Designing a minibinder against a Methylovulum DUF6156 family protein

The target is a DUF6156 family protein from Methylovulum, possibly a single domain of it, and the starting design is a helical minibinder of 93 residues.

Target sequence: MNDKPLMNDTTARYFLSYSSVKLPLKLVNEITEADLNYRNFYYRGYYDAAGQLLHCQKIVYNEEASEHHYRYDENGMLVWAQISEDDEVREIDL

Starting design: SEELRIAKARLMAALAELLSKYDDEKVDQVAKEIFGILVNGGSLEEIYQAADQVDSLIDEFKDEDPELASSLKKVLNRLVDYYEAAHQYEASQ

Folding the sequences together gives this model.
């Protein structure tokens, strides 16, 4: 059985940075899609209906530099992460 | 800050790897400039300008030396991380 990530097809949100090295990343300094034309680097994040970050990408000069995927249990606790960076993929079970 | 220290260390490692594999005058010049920023504590503007220079080199090499361009992209990614960590540090002061 293929375990598909739980994704709500919601509008992407855009951010200038994140505030912590802990997982899941906390994206901060939200900007509008119109502001992207003036930025060489930013983050694109997708959230579920409960406000949990499901997936995010670091965009550097119009290319994806890294990508994070997250899964949560019923209590909202992070239980799995996948980090793609430098052509490497790492999985973390919590 | 711990985030700034980590970002600096990762950038230093990417630069060292780049220089261990490639011998190019333009690459050496940009790497020296970034090392100077890291040692002396460059401004956000200096870090941003270094990122622009690395991106220009990526564009220059992407068709001629894709492996070098890929190594430069890793450096660019680490430099952006350093920029963000430095920005957060300044905001906390």
């Amino acid at each position: 059985m293929n375990d598909k990530p739980l994704m709500n097809d919601t509008t992407a949100r855009y951010f200038l940075s994140y505030s912590s090295v802990k997982l899941p990343l906390k994206l901060v300094n939200e900007i509008t899609e119109a502001d992207l034309n003036y930025r060489n680097f930013y983050y694109r994040g997708y959230y579920d209906a409960a406000g949990q970050l499901l997936h995010c990408q670091k965009i550097v000069y119009n290319e994806e530099a890294s990508e994070h995927h997250y899964r949560y249990d019923e209590n909202g606790m992070l239980v799995w992460a996948q980090i793609s960076e430098d052509d490497e993929v790492r999985e973390i079970d919590l | 800050s711990e985030e700034l220290r980590i970002a600096k260390a990762r950038l230093m490692a990417a630069l060292a790897e780049l220089l261990s594999k490639y011998d190019d005058e333009k690459v050496d010049q940009v790497a020296k400039e970034i090392f100077g920023i890291l040692v002396n504590g460059g401004s956000l503007e200096e870090i941003y300008q270094a990122a622009d220079q690395v991106d220009s080199l990526i564009d220059e090499f992407k068709d001629e030396d894709p492996e070098l361009a890929s190594s430069l992209k890793k450096v660019l990614n680490r430099l952006v991380d350093y920029y963000e960590a430095a920005h957060q540090y300044e905001a906390s002061q």

All structures and effects on binding described here are computed predictions, not measurements.

The binder lays helices 3 and 4 against the target's strands and neighbouring loops. Binder L76, V80 and Y83 cover a hydrophobic patch formed by target F41, V60 and Y61, while binder Y48 and D52 hydrogen-bond to target N40. Salt bridges join binder K73 to target E63, binder R78 to target E85 and D86, and binder D81 to target K58. From helix 1, E3 reaches target Y18 and R10 pairs with target E85.

Each candidate is built on, and compared with, the best design so far, called the current lead. Substitutions always refer to the binder.

1. E84->F, in helix 4, is predicted to improve binding. The glutamate rests against target S17 and Y43. The phenylalanine reaches further, packing against target L16, Y18, F41, Y42, Y43 and K58, with a backbone hydrogen bond to target S17. The ring probably suits this largely aromatic surface by burying more of it. This candidate becomes the current lead.

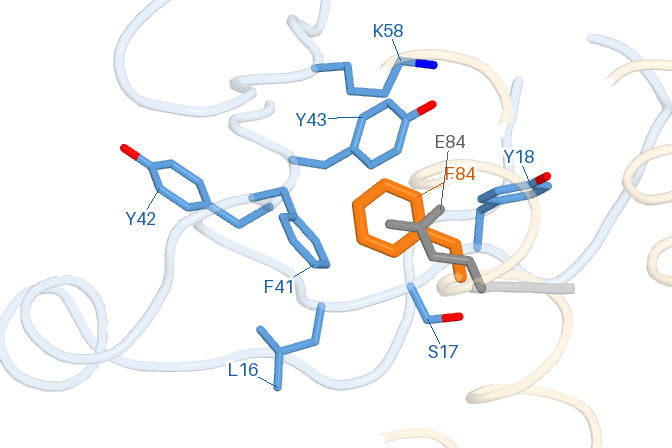
E84->F among target L16, Y18, F41 and Y43, with the old side chain gray, the new one orange and target residues blue. In every panel, a dashed line is a polar contact in that particular model; the text goes by what most predictions agree on, which may be fewer bonds.

2. D81->T, in helix 4, brings a large predicted loss. The aspartate forms a salt bridge with target K58, although it lies near the like-charged target E85. Threonine hydrogen-bonds to that lysine and touches target Y18, but a neutral hydroxyl seems a poor replacement for the charge pair.

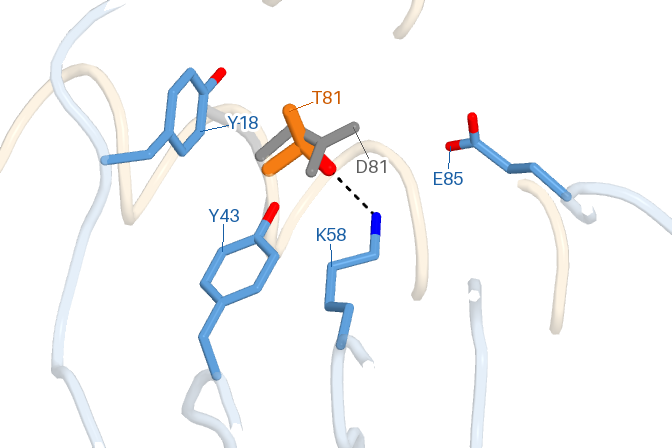
D81->T with target Y18, Y43, K58 and E85.

3. With D52->L in helix 3 and R78->Y in helix 4, the candidate scores far below the current lead. Leucine cannot make the side-chain hydrogen bonds of D52 to target N40 and Y61, and tyrosine lacks the charge that R78 offers target E85 and D86. The complex cannot be modelled reliably, so the new contacts are unknown, and either substitution could be responsible.

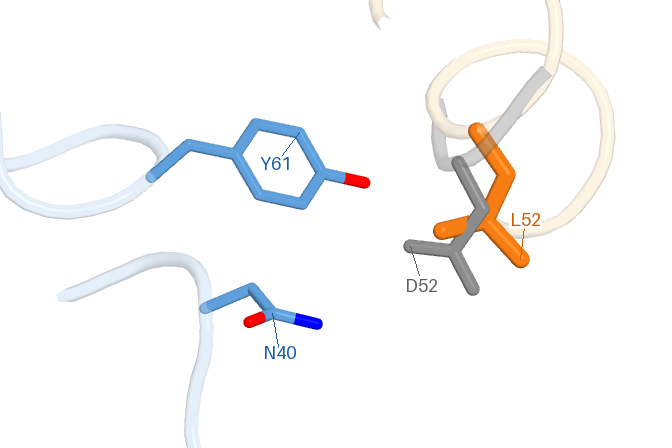
D52->L with target N40 and Y61.

4. R78->K alone leaves predicted binding essentially unchanged. Lysine keeps the salt bridge to target E85 but not the one to target D86, and binder R10 also loses its pairing with target E85. Retaining a positive charge beside this acidic patch may be enough. The current lead keeps its arginine.

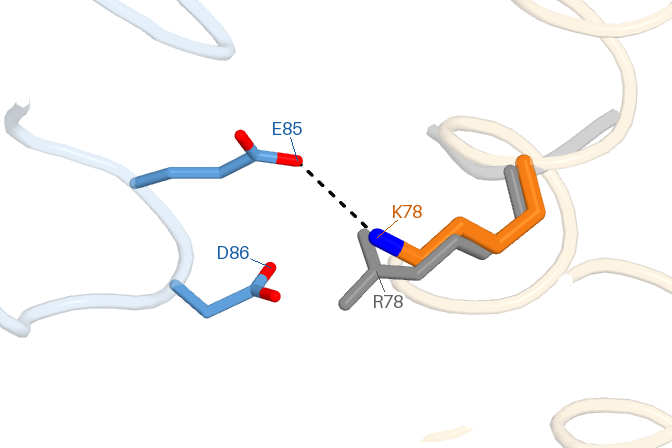
R78->K with target E85 and D86.

5. Y48->E, in helix 3, together with F84->E is predicted to impair binding. Y48 hydrogen-bonds to target N40 and packs against target F41, whereas E48 only grazes target Y61. E84 retains just target S17 and Y18 from the ring's broad contact. Lost packing is a plausible cause, though the two effects cannot be separated.

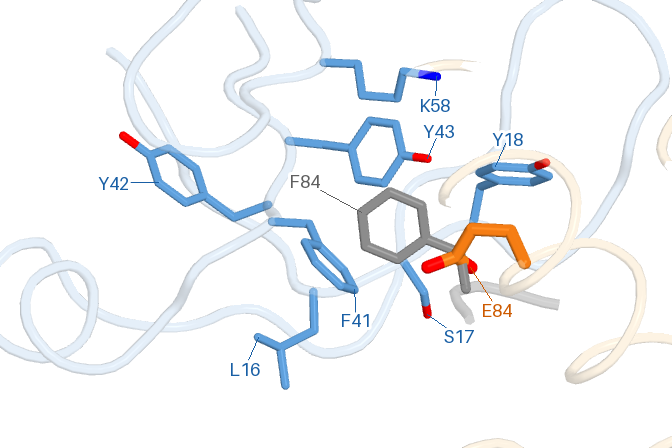
F84->E with target S17, Y18, F41 and Y43.

6. Combining D52->N with K74->D, in helix 4, gives a predicted loss. Asparagine preserves the hydrogen bonds to target N40 and Y61. K74 lies against target D86, while D74 finds no lasting partner. Placing a negative charge near an acidic loop may be the cost, but neither substitution is tested alone.

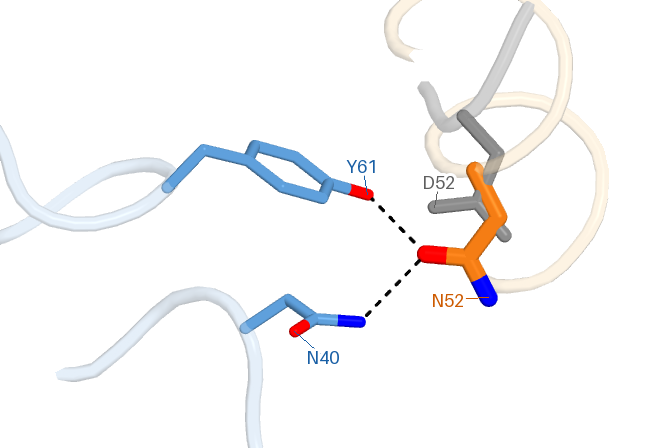
D52->N with target N40 and Y61.

7. The candidate carrying Y48->Q, R78->E, F84->R and, in helix 4, Q88->E scores below the current lead. Q48 still touches target F41 but gives up the hydrogen bonds to target N40, and E78 forfeits the salt bridges to target E85 and D86. R84 contacts only target S17 and Y18, while E88 trades packing on target S19 for a hydrogen bond to target S17. Several of these changes could contribute.

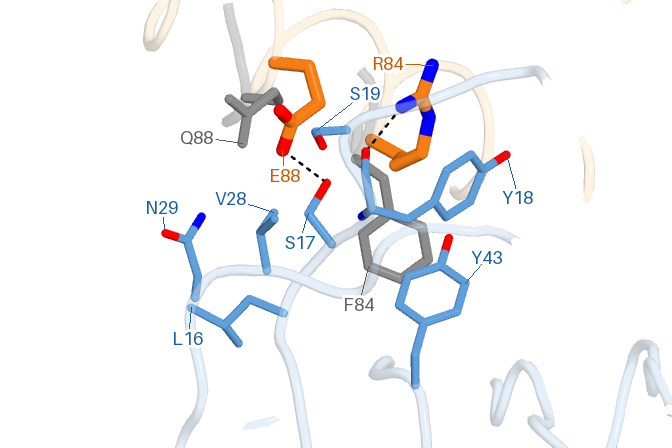
F84->R and Q88->E with target S17, Y18, S19 and Y43.

8. A51->M, in helix 3, is predicted to impair binding. Both side chains pack against target F41 and Y61. With methionine, however, binder Y48 and D52 each lose a hydrogen bond to target N40, and F84 loses contact with target K58. In this setting, the extra bulk may nudge neighbouring residues out of place.

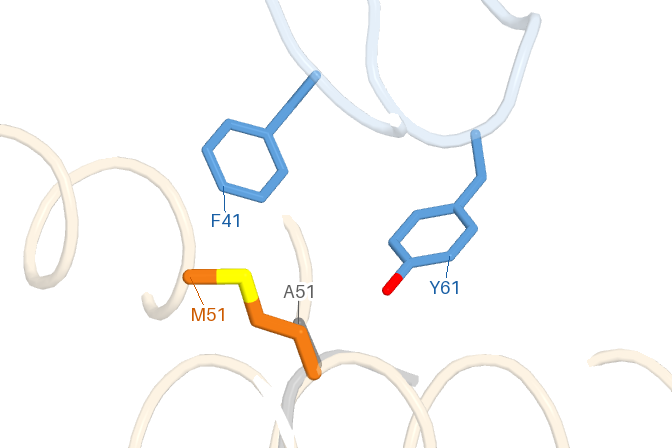
A51->M with target F41 and Y61.

9. For D81->E, the result is a predicted loss. The charge is the same, yet the longer side chain no longer pairs with target K58 or holds any other stable contact. Taken with the threonine variant, this suggests that position 81 needs both the charge and the short reach of aspartate.

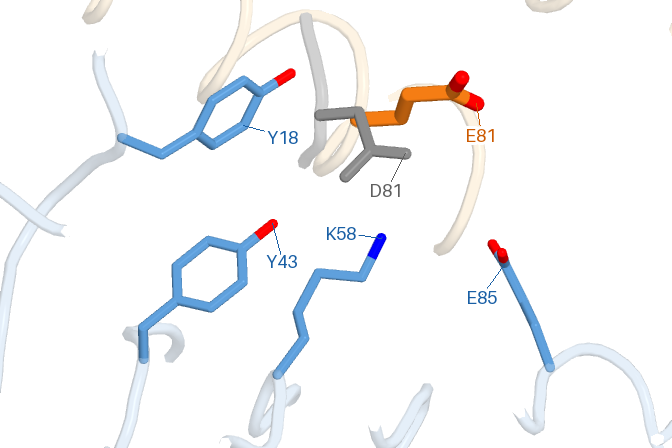
D81->E with target Y18, Y43, K58 and E85.

10. R10->H in helix 1 and S70->K in helix 4 together yield a predicted gain. Histidine gives up the salt bridge to target E85. Lysine, replacing a serine with no lasting contact, forms one with target D87, and binder E3 gains contacts with target S19 and S20. The new charge pair is an appealing explanation, although it is not isolated here. Both substitutions enter the current lead.

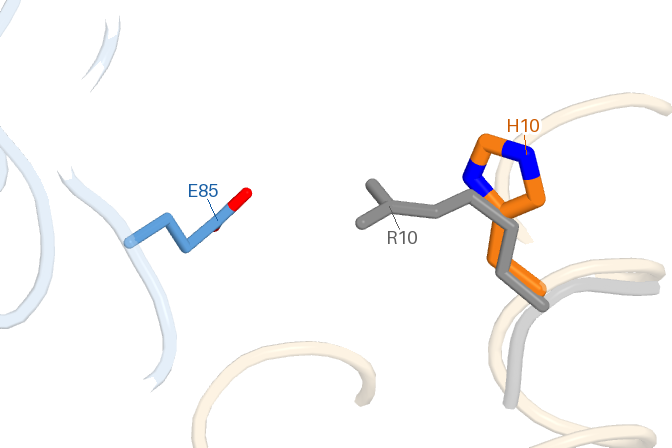
R10->H with target E85.

11. F84->E, now on its own, scores far below the current lead. The ring's spread across target L16, Y18, Y42, Y43 and K58 disappears, leaving glutamate against target S17 and F41 with no salt bridge. Binder A51 also loses contact with target F41. Here the carboxylate apparently offers little in return for the lost packing.

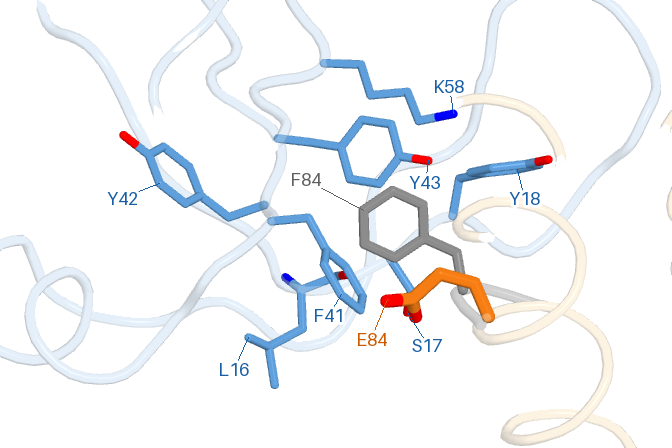
F84->E with target L16, S17, Y18, F41 and Y43.

12. A51->M with K74->R is predicted to impair binding greatly. M51 still packs against target F41 and Y61, and R74 touches target D86 as lysine does. The backbone hydrogen bond from position 51 to target Y61 is lost, as are the contacts of binder E3 with target S19 and S20 and a hydrogen bond from Y48 to target N40. These shifts do not clearly explain so large a drop.

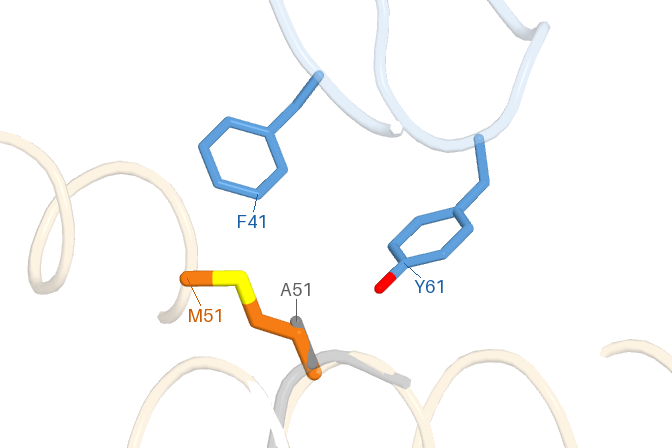
A51->M with target F41 and Y61.

13. Pairing D81->E with F84->Y produces a large predicted loss. No trustworthy pose emerges, so the fate of the salt bridge to target K58 and of the ring's packing is unknown. E81 is already unfavourable alone in candidate 9, and the effect of tyrosine's added hydroxyl cannot be separated from it.

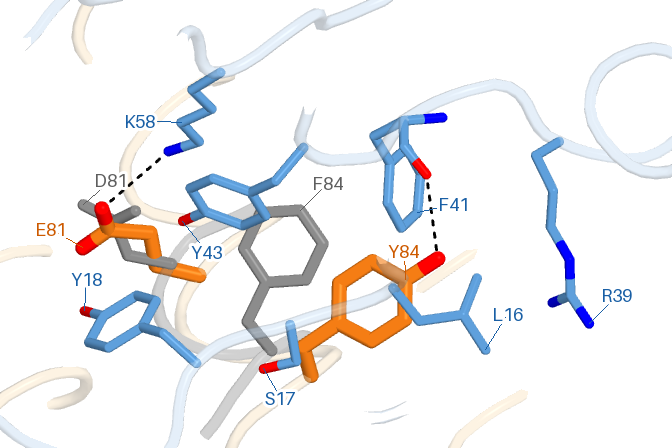
F84->Y and D81->E with target Y18, F41, Y43 and K58.

14. H10->R, Y48->E, A51->M and Q88->H jointly are predicted to improve binding. R10 restores the salt bridge to target E85. H88 leaves glutamine's partners, target S19 and N29, to pack against target Y18 and hydrogen-bond to its backbone. E48 gives up target N40 and F41, while M51 packs on target F41 and Y61. Perhaps methionine fits better once the nearby tyrosine is gone, but no single substitution can be credited. All four pass into the current lead.

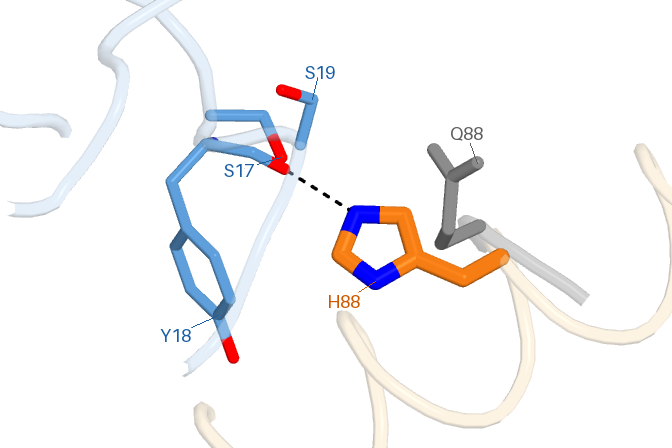
Q88->H with target S17, Y18 and S19, the old binder laid onto the new pose.

15. With M51->L, K73->R in helix 4, F84->R and H88->Y, the candidate scores far below the current lead. L51 keeps the packing on target F41 and Y61, and R73 keeps the salt bridge to target E63. R84 hydrogen-bonds to the backbone of target Y18 but abandons target F41 and Y43, while Y88 loses histidine's hydrogen bond and only brushes the surface. The damage may therefore lie at positions 84 and 88.

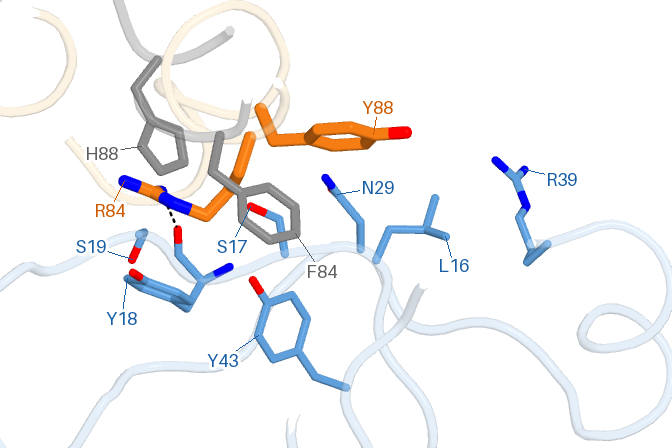
F84->R and H88->Y with target S17, Y18, S19 and Y43.

16. A predicted loss follows from E3->R, in helix 1, with F84->E. R3 stays beside target Y18 and V21, now hydrogen-bonding to the tyrosine's backbone. E84 touches target F41 and hydrogen-bonds to target Y43, but lacks the ring's contacts with target S17 and Y18. Binder H88 also loses its hold on target Y18, so a weaker grip on this strand may be the cause.

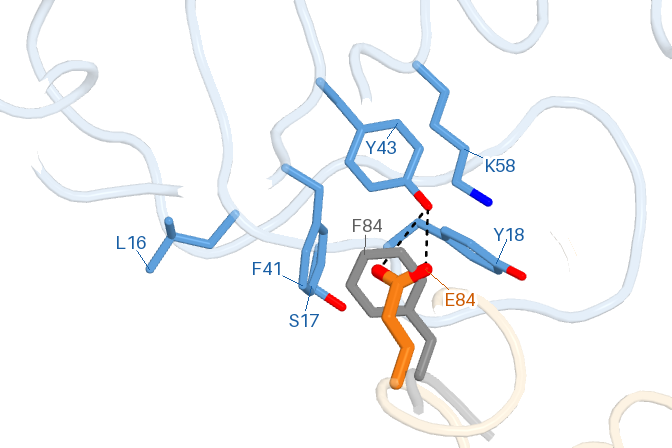
F84->E with target S17, Y18, F41 and Y43.

17. K70->E is predicted to impair binding severely. The lysine pairs with target D87, and the reversal would set one carboxylate against another. Repulsion is a likely reason, although the variant has no dependable pose in which to check it.

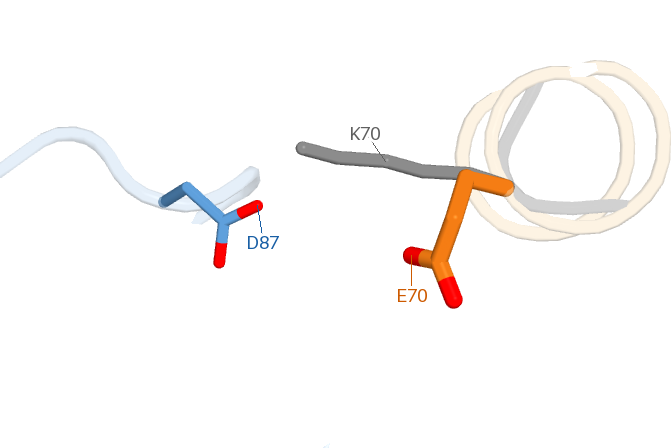
K70->E with target D87, the variant laid onto the earlier design's pose.

18. I58->K, in helix 3, together with F84->E scores above the current lead. Isoleucine makes no lasting contact, whereas binder K58 forms a salt bridge with target E63. E84 gives up target S17 and Y18 but packs against target F41 and Y43, hydrogen-bonds to the latter and now pairs with target K58. Binder E48 gains a hydrogen bond to target N40, while N77 loses its hydrogen bonds to target K58 and E85. The new charge pairs may outweigh the lost ring, though their shares are unknown. Both substitutions are kept.

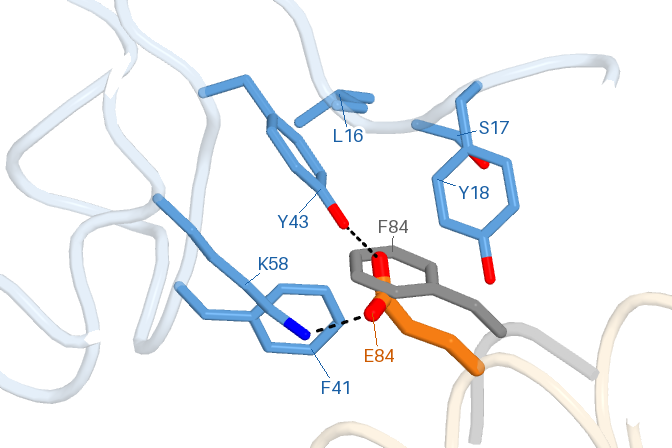
F84->E with target Y18, F41, Y43 and K58.

Candidate 18 is the best design overall. It has a confidently modelled interface and is predicted to bind far better than the start, from which it differs by Y48->E, A51->M, I58->K, S70->K and Q88->H.

Final design: SEELRIAKARLMAALAELLSKYDDEKVDQVAKEIFGILVNGGSLEEIEQAMDQVDSLKDEFKDEDPELAKSLKKVLNRLVDYYEAAHHYEASQ

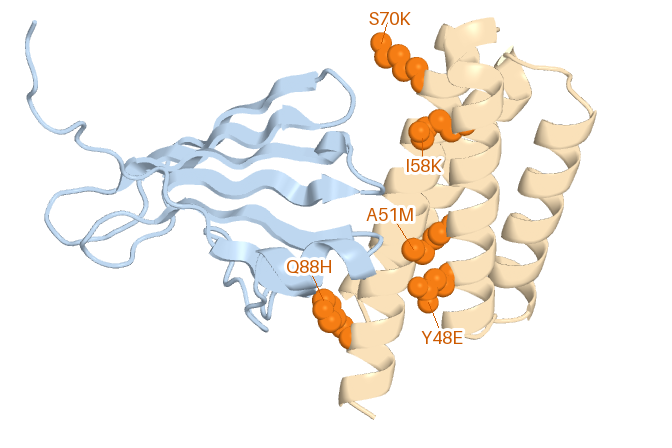
The final complex, with the target pale blue, the binder pale orange and side chains that differ from the start as orange spheres.

The predictions favour a binder with a hydrophobic centre and matched charges around it. Binder M51, L76, V80 and Y83 cover target F41, V60 and Y61, although the last three binder positions are never varied, and methionine at 51 appears in a gain only alongside other substitutions. Polar side chains at binder 48 and 52 supply hydrogen bonds to target N40 and Y61, and binder E3 and H88 hold target Y18.

The acidic edge of the target calls for positive side chains: binder K58 and K73 for target E63, binder K70 for target D87, binder R10 for target E85, and arginine or lysine at binder 78 for the same glutamate. Target K58 is best met by aspartate at binder 81. Position 84 depends on its setting: phenylalanine is favoured over glutamate in the single substitutions, while glutamate features in a predicted gain only alongside I58->K, where it also pairs with target K58.

The predictions argue against lengthening or neutralising binder D81, reversing the charge at 70, and enlarging A51 on its own. Acidic residues at binder 74 or 78 and arginine at 84 also look unpromising, though they are seen only in combinations.